How does a binder grip a patch of β-sheet that offers greasy and aromatic side chains, several glycines and few charges? Nonpolar surface has to be covered closely, and any backbone groups taken out of water need new hydrogen-bond partners. That is the problem posed by this cold-shock protein from an unclassified Candidatus Rokubacteria bacterium. Every structure and every change in binding described here is computed, not measured.

Target: MDGQIKFYDESTAWGIILGDDGGLYVVRGTLRSGPPLQVGDRVVFEPRAAPGGPRAAGVQRVASAEVPPKTKE

Starting nanobody (VHH): DVQLVESGGGSVQAGGSLRLSCAASGKTDSIAVMGWFRQAPGKEREGVAAGTREYGIPYYADSVKGRFTVSLDNAENTVYLQMNSLKPEDTALYYCAAARNLFIRLNDPKHYDYWGQGTQVTVSS

Folding the sequences together gives this model.
Amino acid sequence: MDGQIKFYDESTAWGIILGDDGGLYVVRGTLRSGPPLQVGDRVVFEPRAAPGGPRAAGVQRVASAEVPPKTKE
Amino acid sequence: DVQLVESGGGSVQAGGSLRLSCAASGKTDSIAVMGWFRQAPGKEREGVAAGTREYGIPYYADSVKGRFTVSLDNAENTVYLQMNSLKPEDTALYYCAAARNLFIRLNDPKHYDYWGQGTQVTVSS
């Protein structure tokens, strides 16, 4: 599933993805390589049920998907 | 234990703008998400936009992205929907909804705990 990082705290390695299905998913951990996850990053992930709410597993940043519209709304 | 009251509906011509408001009262500290749904005659209720009280995360349906803006005023327990560049296909009964759980599908009406009565938006060509 594709989604976008909406919150990420590097100090706790915890964040929130808004999935393209409209769901909010918890991301934990850091990428194996490249810059840290940041708000606005497009990612691909596997949704998983977990205690405390749905999780995003296997999160990977997707290339060039982070071109926002000229106006945010 | 939570009541939602919509206002701001009405009739406009295509290309016009409207601003919807929804005020929550009662046990409002339990609310994590506020959002907007709409239902046109003969169609299923669909998610339009929603916002989270924590983290400030907005959701928009693809059909309204770039035209509609959701915003929350946490101090007033109020959610707004600014609707610009309105089209006849935006004509519907618009419902305010609220959910106690943050980690939901923001576009799924089954995940929302509280509902308003609805306000009519009519867009003529």

Numbering runs sequentially along each chain and follows no antibody scheme. In the starting model, the binder's CDR2 loop lies against target Lys6, Phe7, Trp14, Ile16, Gly22 and Leu24. Its CDR3 follows the target from Asp21 to Val26 and also reaches Trp14, Ile16 and Pro54. All replacements are in the binder, and each design is compared with the parent sequence, the best one so far.

## Design 1: positions 55 and 103

Q: Is Tyr55Glu/Phe103Trp predicted to hurt or help binding?

A: It hurts, badly. In the parent, CDR2 Tyr55 rests against target Phe7, Trp14 and Ile16, while CDR3 Phe103 meets target Trp14, Ile16, Leu24, Val26 and Pro54. The variant cannot be placed reliably. A charge on a nonpolar patch and a bulkier ring are both plausible causes.

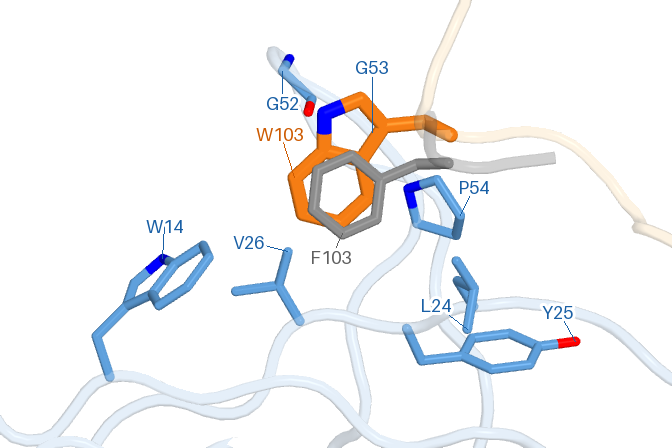
Phe103Trp overlaid on the parent's pose near target Trp14, Leu24, Val26 and Pro54, with the old side chain gray, the new one orange and target residues blue. These views use one predicted model apiece and draw its polar contacts as dashes; a bond that most other predictions lack is treated as absent in the text.

## Design 2: positions 59 and 104

Q: What is the computed verdict on Tyr59Asn/Ile104Ser: tighter, looser or the same?

A: Much looser. CDR2 Tyr59 covers target Gly22, and CDR3 Ile104 makes a backbone-to-backbone hydrogen bond with target Leu24. No dependable binding geometry remains. Serine could make the same bond, so lost cover or a less stable loop may be responsible.

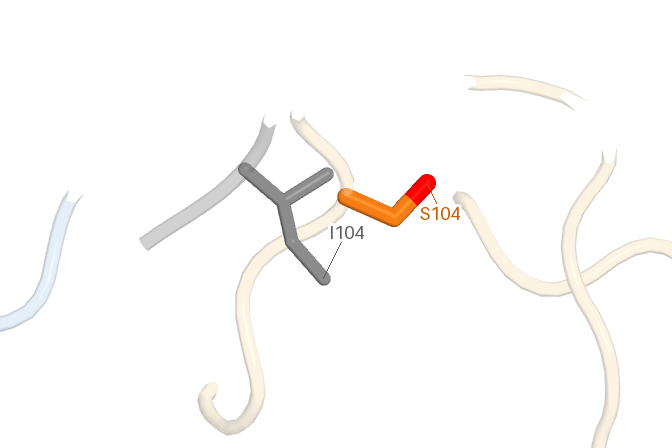
Ile104Ser, with no target residue near enough to draw.

## Design 3: position 101

Q: Briefly, what does Asn101Arg do to predicted binding?

A: It improves it. Neither side chain at this CDR3 position keeps in touch with the target, so the contacts do not explain the gain. Arg101 joins the parent sequence.

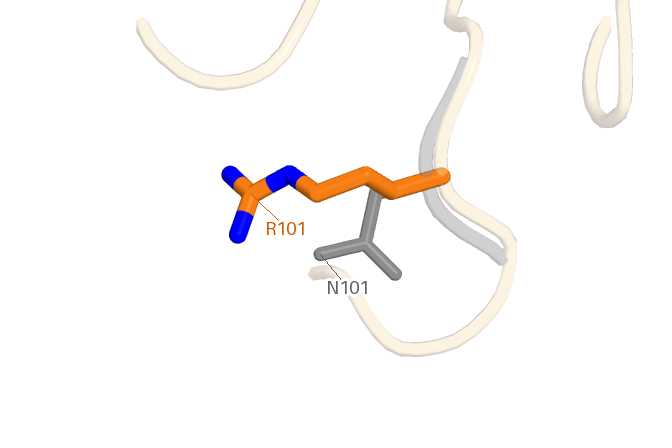
Asn101Arg, with no target residue in drawing range.

## Design 4: position 32

Q: How would you characterise the modelled outcome of Ala32Ser?

A: Essentially unchanged binding. This CDR1 residue makes no lasting target contact before or after, so the added hydroxyl probably has little to do. Ala32 stays.

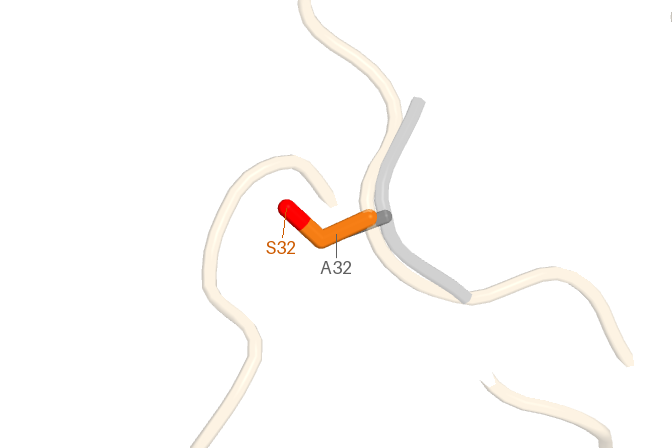
Ala32Ser, with no target residue nearby to show.

## Design 5: position 55

Q: Assume Tyr55Ser is introduced. Is binding predicted to drop?

A: Yes, steeply. Tyrosine spans target Phe7, Trp14 and Ile16, and with serine there is no trustworthy pose. As the only replacement, it suggests that covering this aromatic cluster helps anchor the binder.

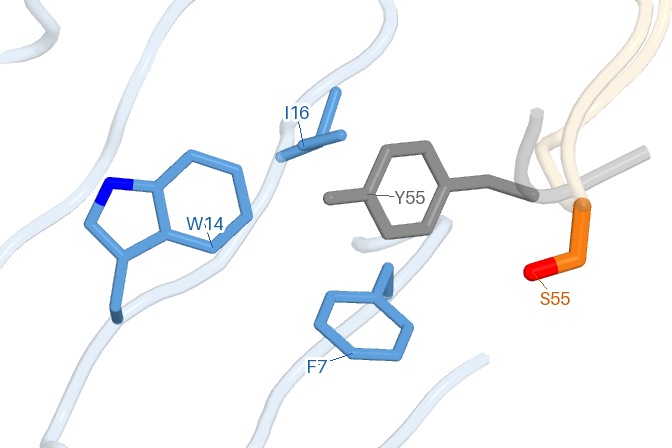
Tyr55Ser overlaid on the parent's pose beside target Phe7, Trp14 and Ile16.

## Design 6: positions 105 and 111

Q: Should we expect Arg105Tyr/His111Asn to hurt or help?

A: The prediction is that it helps. In CDR3, Arg105 lies against target Gly23, whereas Tyr105 also reaches target Asp21 and Pro54, although binder Phe103 gives up Pro54. A flat ring may suit the exposed backbone at a glycine. Position 111 has no persistent contact either way, and this design alone cannot divide the credit. Both replacements enter the parent sequence.

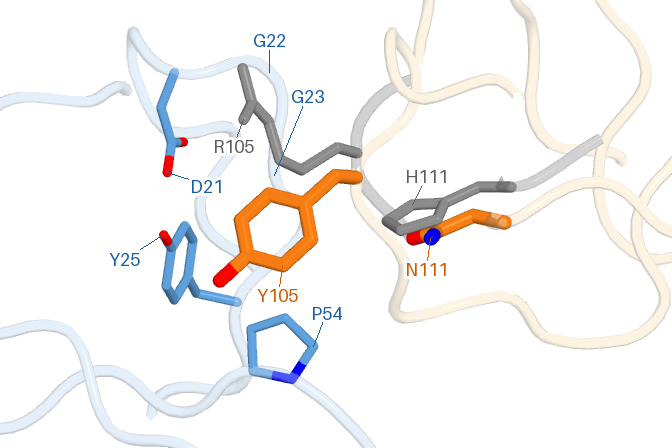
Arg105Tyr/His111Asn, with target Asp21, Gly23, Tyr25 and Pro54.

## Design 7: position 55

Q: In this parent, does Tyr55Ser model as tighter, looser or the same?

A: Looser. A pose is found, but Ser55 holds none of tyrosine's contacts with target Phe7, Trp14 and Ile16. Serine is presumably too short and polar to cover them.

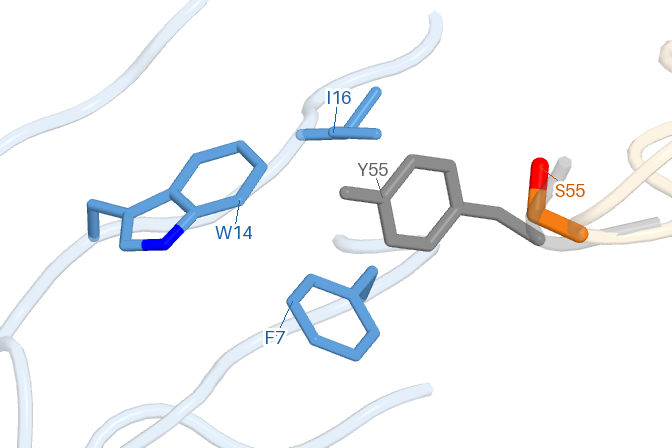
Tyr55Ser beside target Phe7, Trp14 and Ile16.

## Design 8: position 105

Q: In short, how does Tyr105Arg affect computed binding?

A: It impairs it. Arginine keeps target Gly23 and hydrogen-bonds to the backbone of target Asp21, but leaves target Pro54 to binder Phe103. Since Asn111 is still present, this isolates a benefit from Tyr105, whose ring seems worth more than the hydrogen bond.

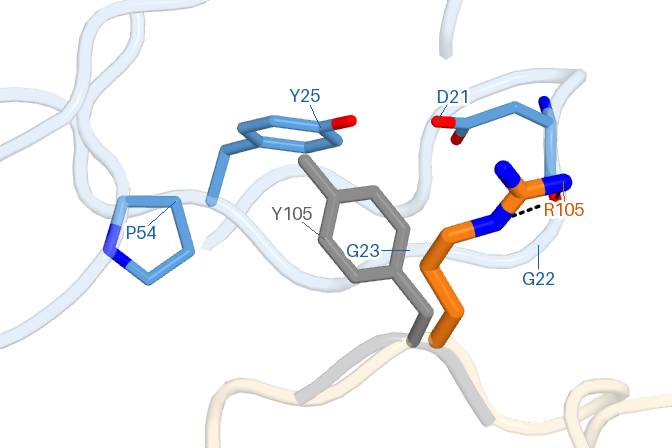
Tyr105Arg near target Asp21, Gly23 and Pro54.

## Design 9: position 52

Q: What binding outcome is predicted for Thr52Asp?

A: About the same binding. CDR2 Thr52 only grazes target Leu24, and aspartate makes no regular contact. Binder Leu102 also slips off Leu24 without evident cost. Thr52 is retained.

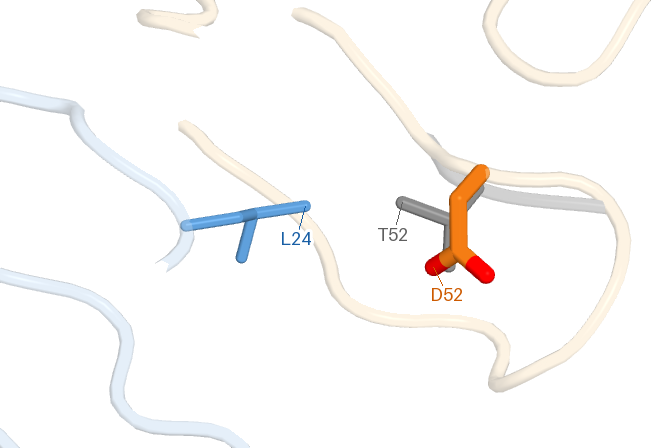
Thr52Asp near target Leu24.

## Design 10: position 105

Q: Suppose we make Tyr105Pro. Is binding expected to fall?

A: Yes, it is predicted to fall sharply. Tyrosine's spread over target Asp21, Gly23 and Pro54 shrinks to a brush with Gly22 and Gly23. Binder Ile104 also loses its backbone bond to target Leu24. Proline restricts the chain and lacks an amide hydrogen, so it probably distorts this strand-like pairing.

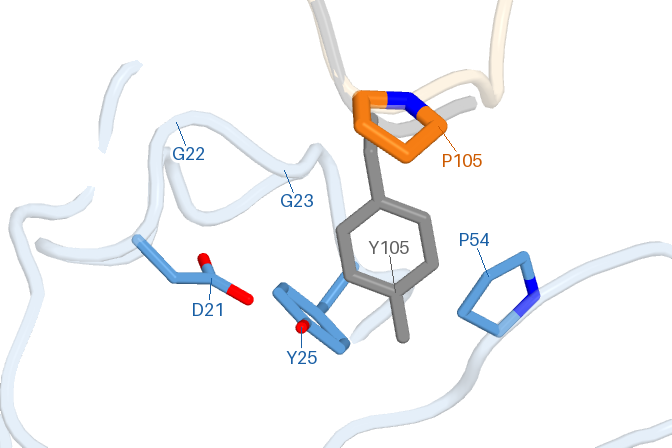
Tyr105Pro near target Asp21, Gly22, Gly23 and Pro54.

## Design 11: positions 58 and 106

Q: Does Pro58Leu/Leu106Tyr hurt or help modelled binding?

A: It helps. In CDR2, proline and leucine alike just skim target Leu18. In CDR3, Tyr106 keeps leucine's backbone bond to target Gly22 and its contact with target Leu24. These matching contacts leave the gain unexplained, and neither replacement can claim it alone. Both pass into the parent sequence.

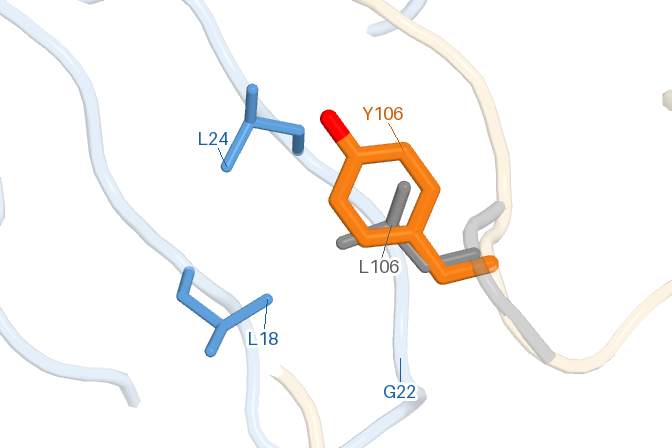
Leu106Tyr with target Leu18, Gly22 and Leu24.

## Design 12: positions 55 and 59

Q: Tighter, looser or the same: what is predicted for Tyr55Met/Tyr59Met?

A: Far looser. Met55 still touches target Phe7, Trp14 and Ile16, while position 59 keeps target Leu18 and trades Gly22 for Leu24. Binder Tyr105 gains contact and a hydrogen bond with target Tyr25, and Tyr106 settles against target Gly22, but binder Leu102 and Tyr106 both leave target Leu24. Flexible chains may be poor substitutes for rigid rings, even when they reach similar neighbours.

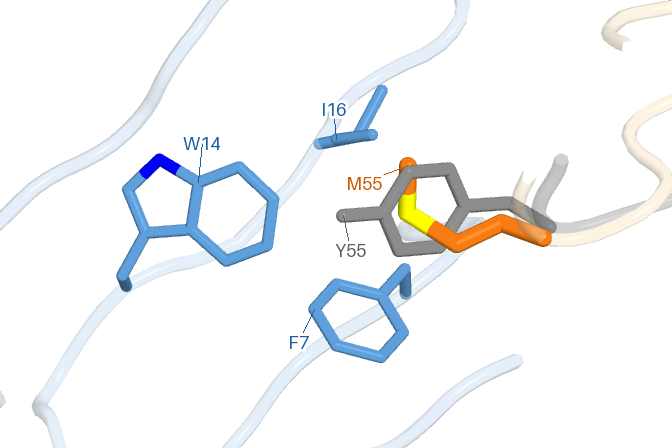
Tyr55Met against target Phe7, Trp14 and Ile16.

## Design 13: positions 58 and 102

Q: Briefly, what is the predicted effect of Leu58Val/Leu102Gly?

A: It impairs binding severely. Leu58 makes only glancing contact with target Leu18, CDR3 Leu102 leans on target Leu24, and the variant finds no convincing pose. Glycine removes a nonpolar side chain and may loosen the loop, though valine could share the blame.

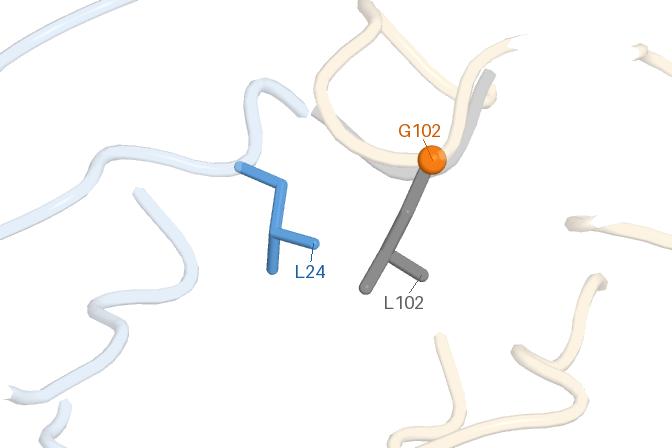
Leu102Gly beside target Leu24.

## Design 14: position 105

Q: How would you describe computed binding after Tyr105Met?

A: Greatly impaired. Methionine keeps target Asp21 and picks up Gly22, but loses Gly23 and Pro54. Hydrophobicity alone appears insufficient where tyrosine bridges these two parts of the target.

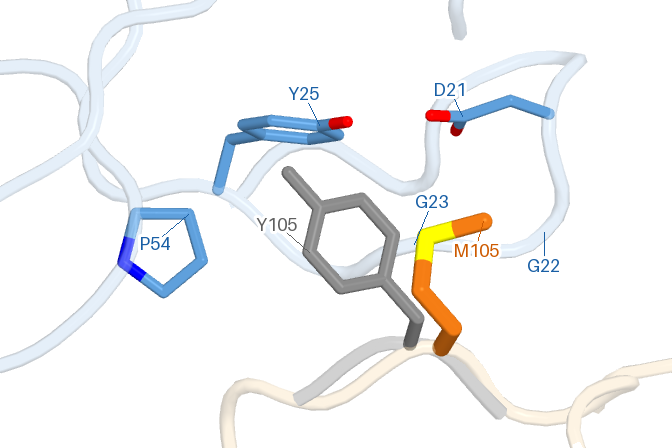
Tyr105Met near target Asp21, Gly22, Gly23 and Pro54.

## Design 15: positions 57 and 103

Q: With Ile57Thr/Phe103Trp, is binding predicted to drop?

A: Yes, a long way. CDR2 Ile57 sits against target Lys6, Ile16 and Leu24, and Phe103 now covers target Ile16, Leu24, Tyr25 and Val26. The variant's placement is uncertain. Adding a hydroxyl and enlarging a ring may both disturb this shared nonpolar centre.

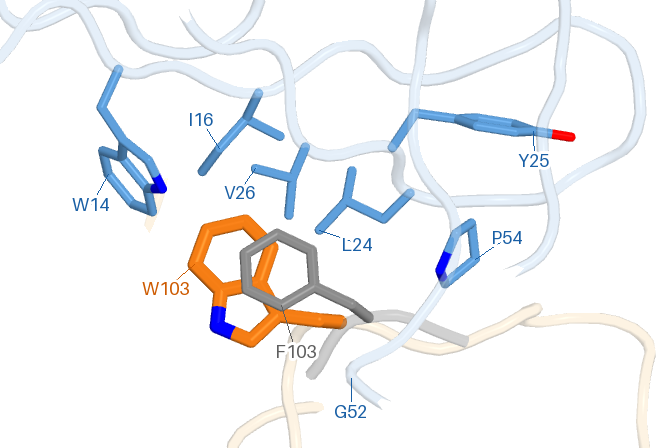
Phe103Trp near target Trp14, Ile16, Leu24, Tyr25 and Val26.

## Design 16: positions 55 and 107

Q: Is Tyr55Gln/Asn107Gln expected to hurt or help?

A: It hurts the predicted binding. Gln55 abandons target Phe7, Trp14 and Ile16. In CDR3, Gln107 preserves asparagine's hydrogen bond to the target Asp21 backbone and adds contact with Gly22. Elsewhere, binder Ile57 loses target Ile16, Phe103 shifts from target Tyr25 to Trp14, and Tyr105 from target Asp21 to Tyr25. Given the serine results, position 55 is the likelier cause.

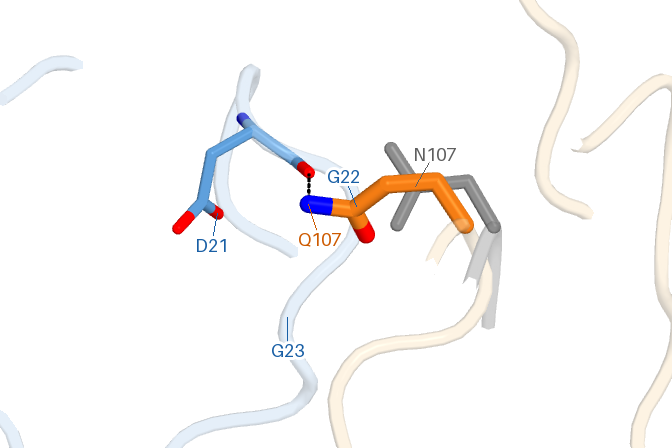
Asn107Gln near target Asp21, Gly22 and Gly23.

## Design 17: position 103

Q: What is the modelled verdict on Phe103Trp alone?

A: Looser. Tryptophan keeps target Ile16, Leu24, Tyr25 and Val26 and adds Trp14, so lost contacts are not the explanation. The larger ring may simply fit less comfortably.

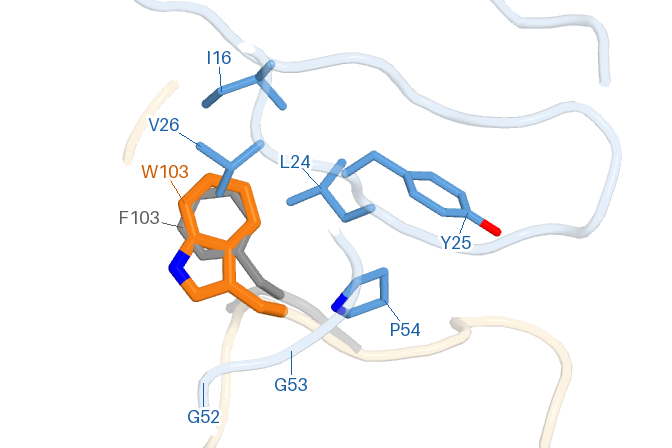
Phe103Trp with target Ile16, Leu24, Tyr25 and Val26.

## Design 18: positions 105 and 106

Q: In a word or two, what does Tyr105Gln/Tyr106Thr do to predicted binding?

A: Impairs it heavily. Gln105 exchanges the ring's contacts with target Asp21, Gly23 and Pro54 for hydrogen bonds to Asp21 and Tyr25. Thr106 keeps its links to target Gly22 and Leu24 and adds a hydrogen bond to the Gly22 backbone. Binder Ile57 gains target Leu18, while Leu102 loses target Leu24. The new bonds, which compete with water, apparently fail to repay the lost rings.

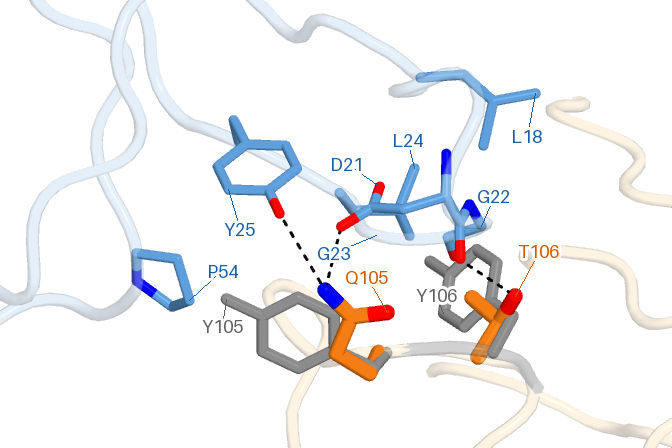
Tyr105Gln/Tyr106Thr with target Asp21, Gly22, Gly23, Leu24, Tyr25 and Pro54.

## What the target asks of a binder

Design 11 is the best overall, carrying Pro58Leu/Asn101Arg/Arg105Tyr/Leu106Tyr/His111Asn. Its predicted binding is far better than that of the start, and its interface is modelled with confidence.

Final sequence: DVQLVESGGGSVQAGGSLRLSCAASGKTDSIAVMGWFRQAPGKEREGVAAGTREYGILYYADSVKGRFTVSLDNAENTVYLQMNSLKPEDTALYYCAAARRLFIYYNDPKNYDYWGQGTQVTVSS

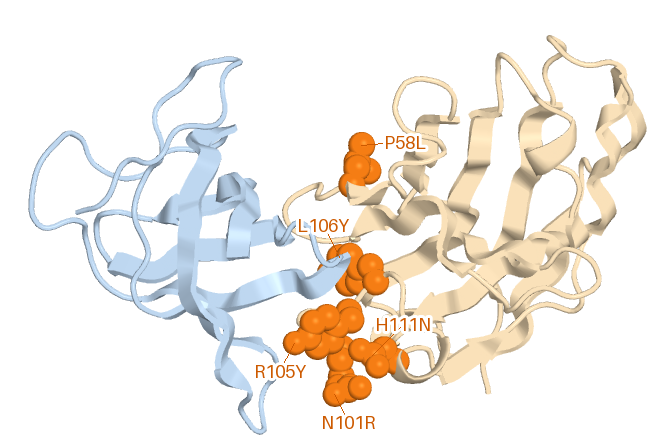
The final complex, with the target pale blue, the binder pale orange and side chains that differ from the start as orange spheres.

The predictions favor aromatic rings of the right size at three binder positions: Tyr55 over target Phe7, Trp14 and Ile16, Phe103 over Ile16 and Leu24 to Val26, and Tyr105 across Asp21, Gly23 and Pro54. Binder Ile57, Tyr59, Leu102 and Tyr106 complete the nonpolar cover around target Leu18, Gly22 and Leu24, though each is tested only in combination. The favored models also pair the backbones of binder residues 104 and 106 with target Leu24 and Gly22, while binder Asn107 bonds to the Asp21 backbone. Arg101 is favored for reasons the contacts do not reveal.

The predictions argue against small or polar side chains at 55, tryptophan at 103, and proline or flexible chains at 105. On this surface, trading a well-placed ring for extra hydrogen bonds is expected to weaken binding.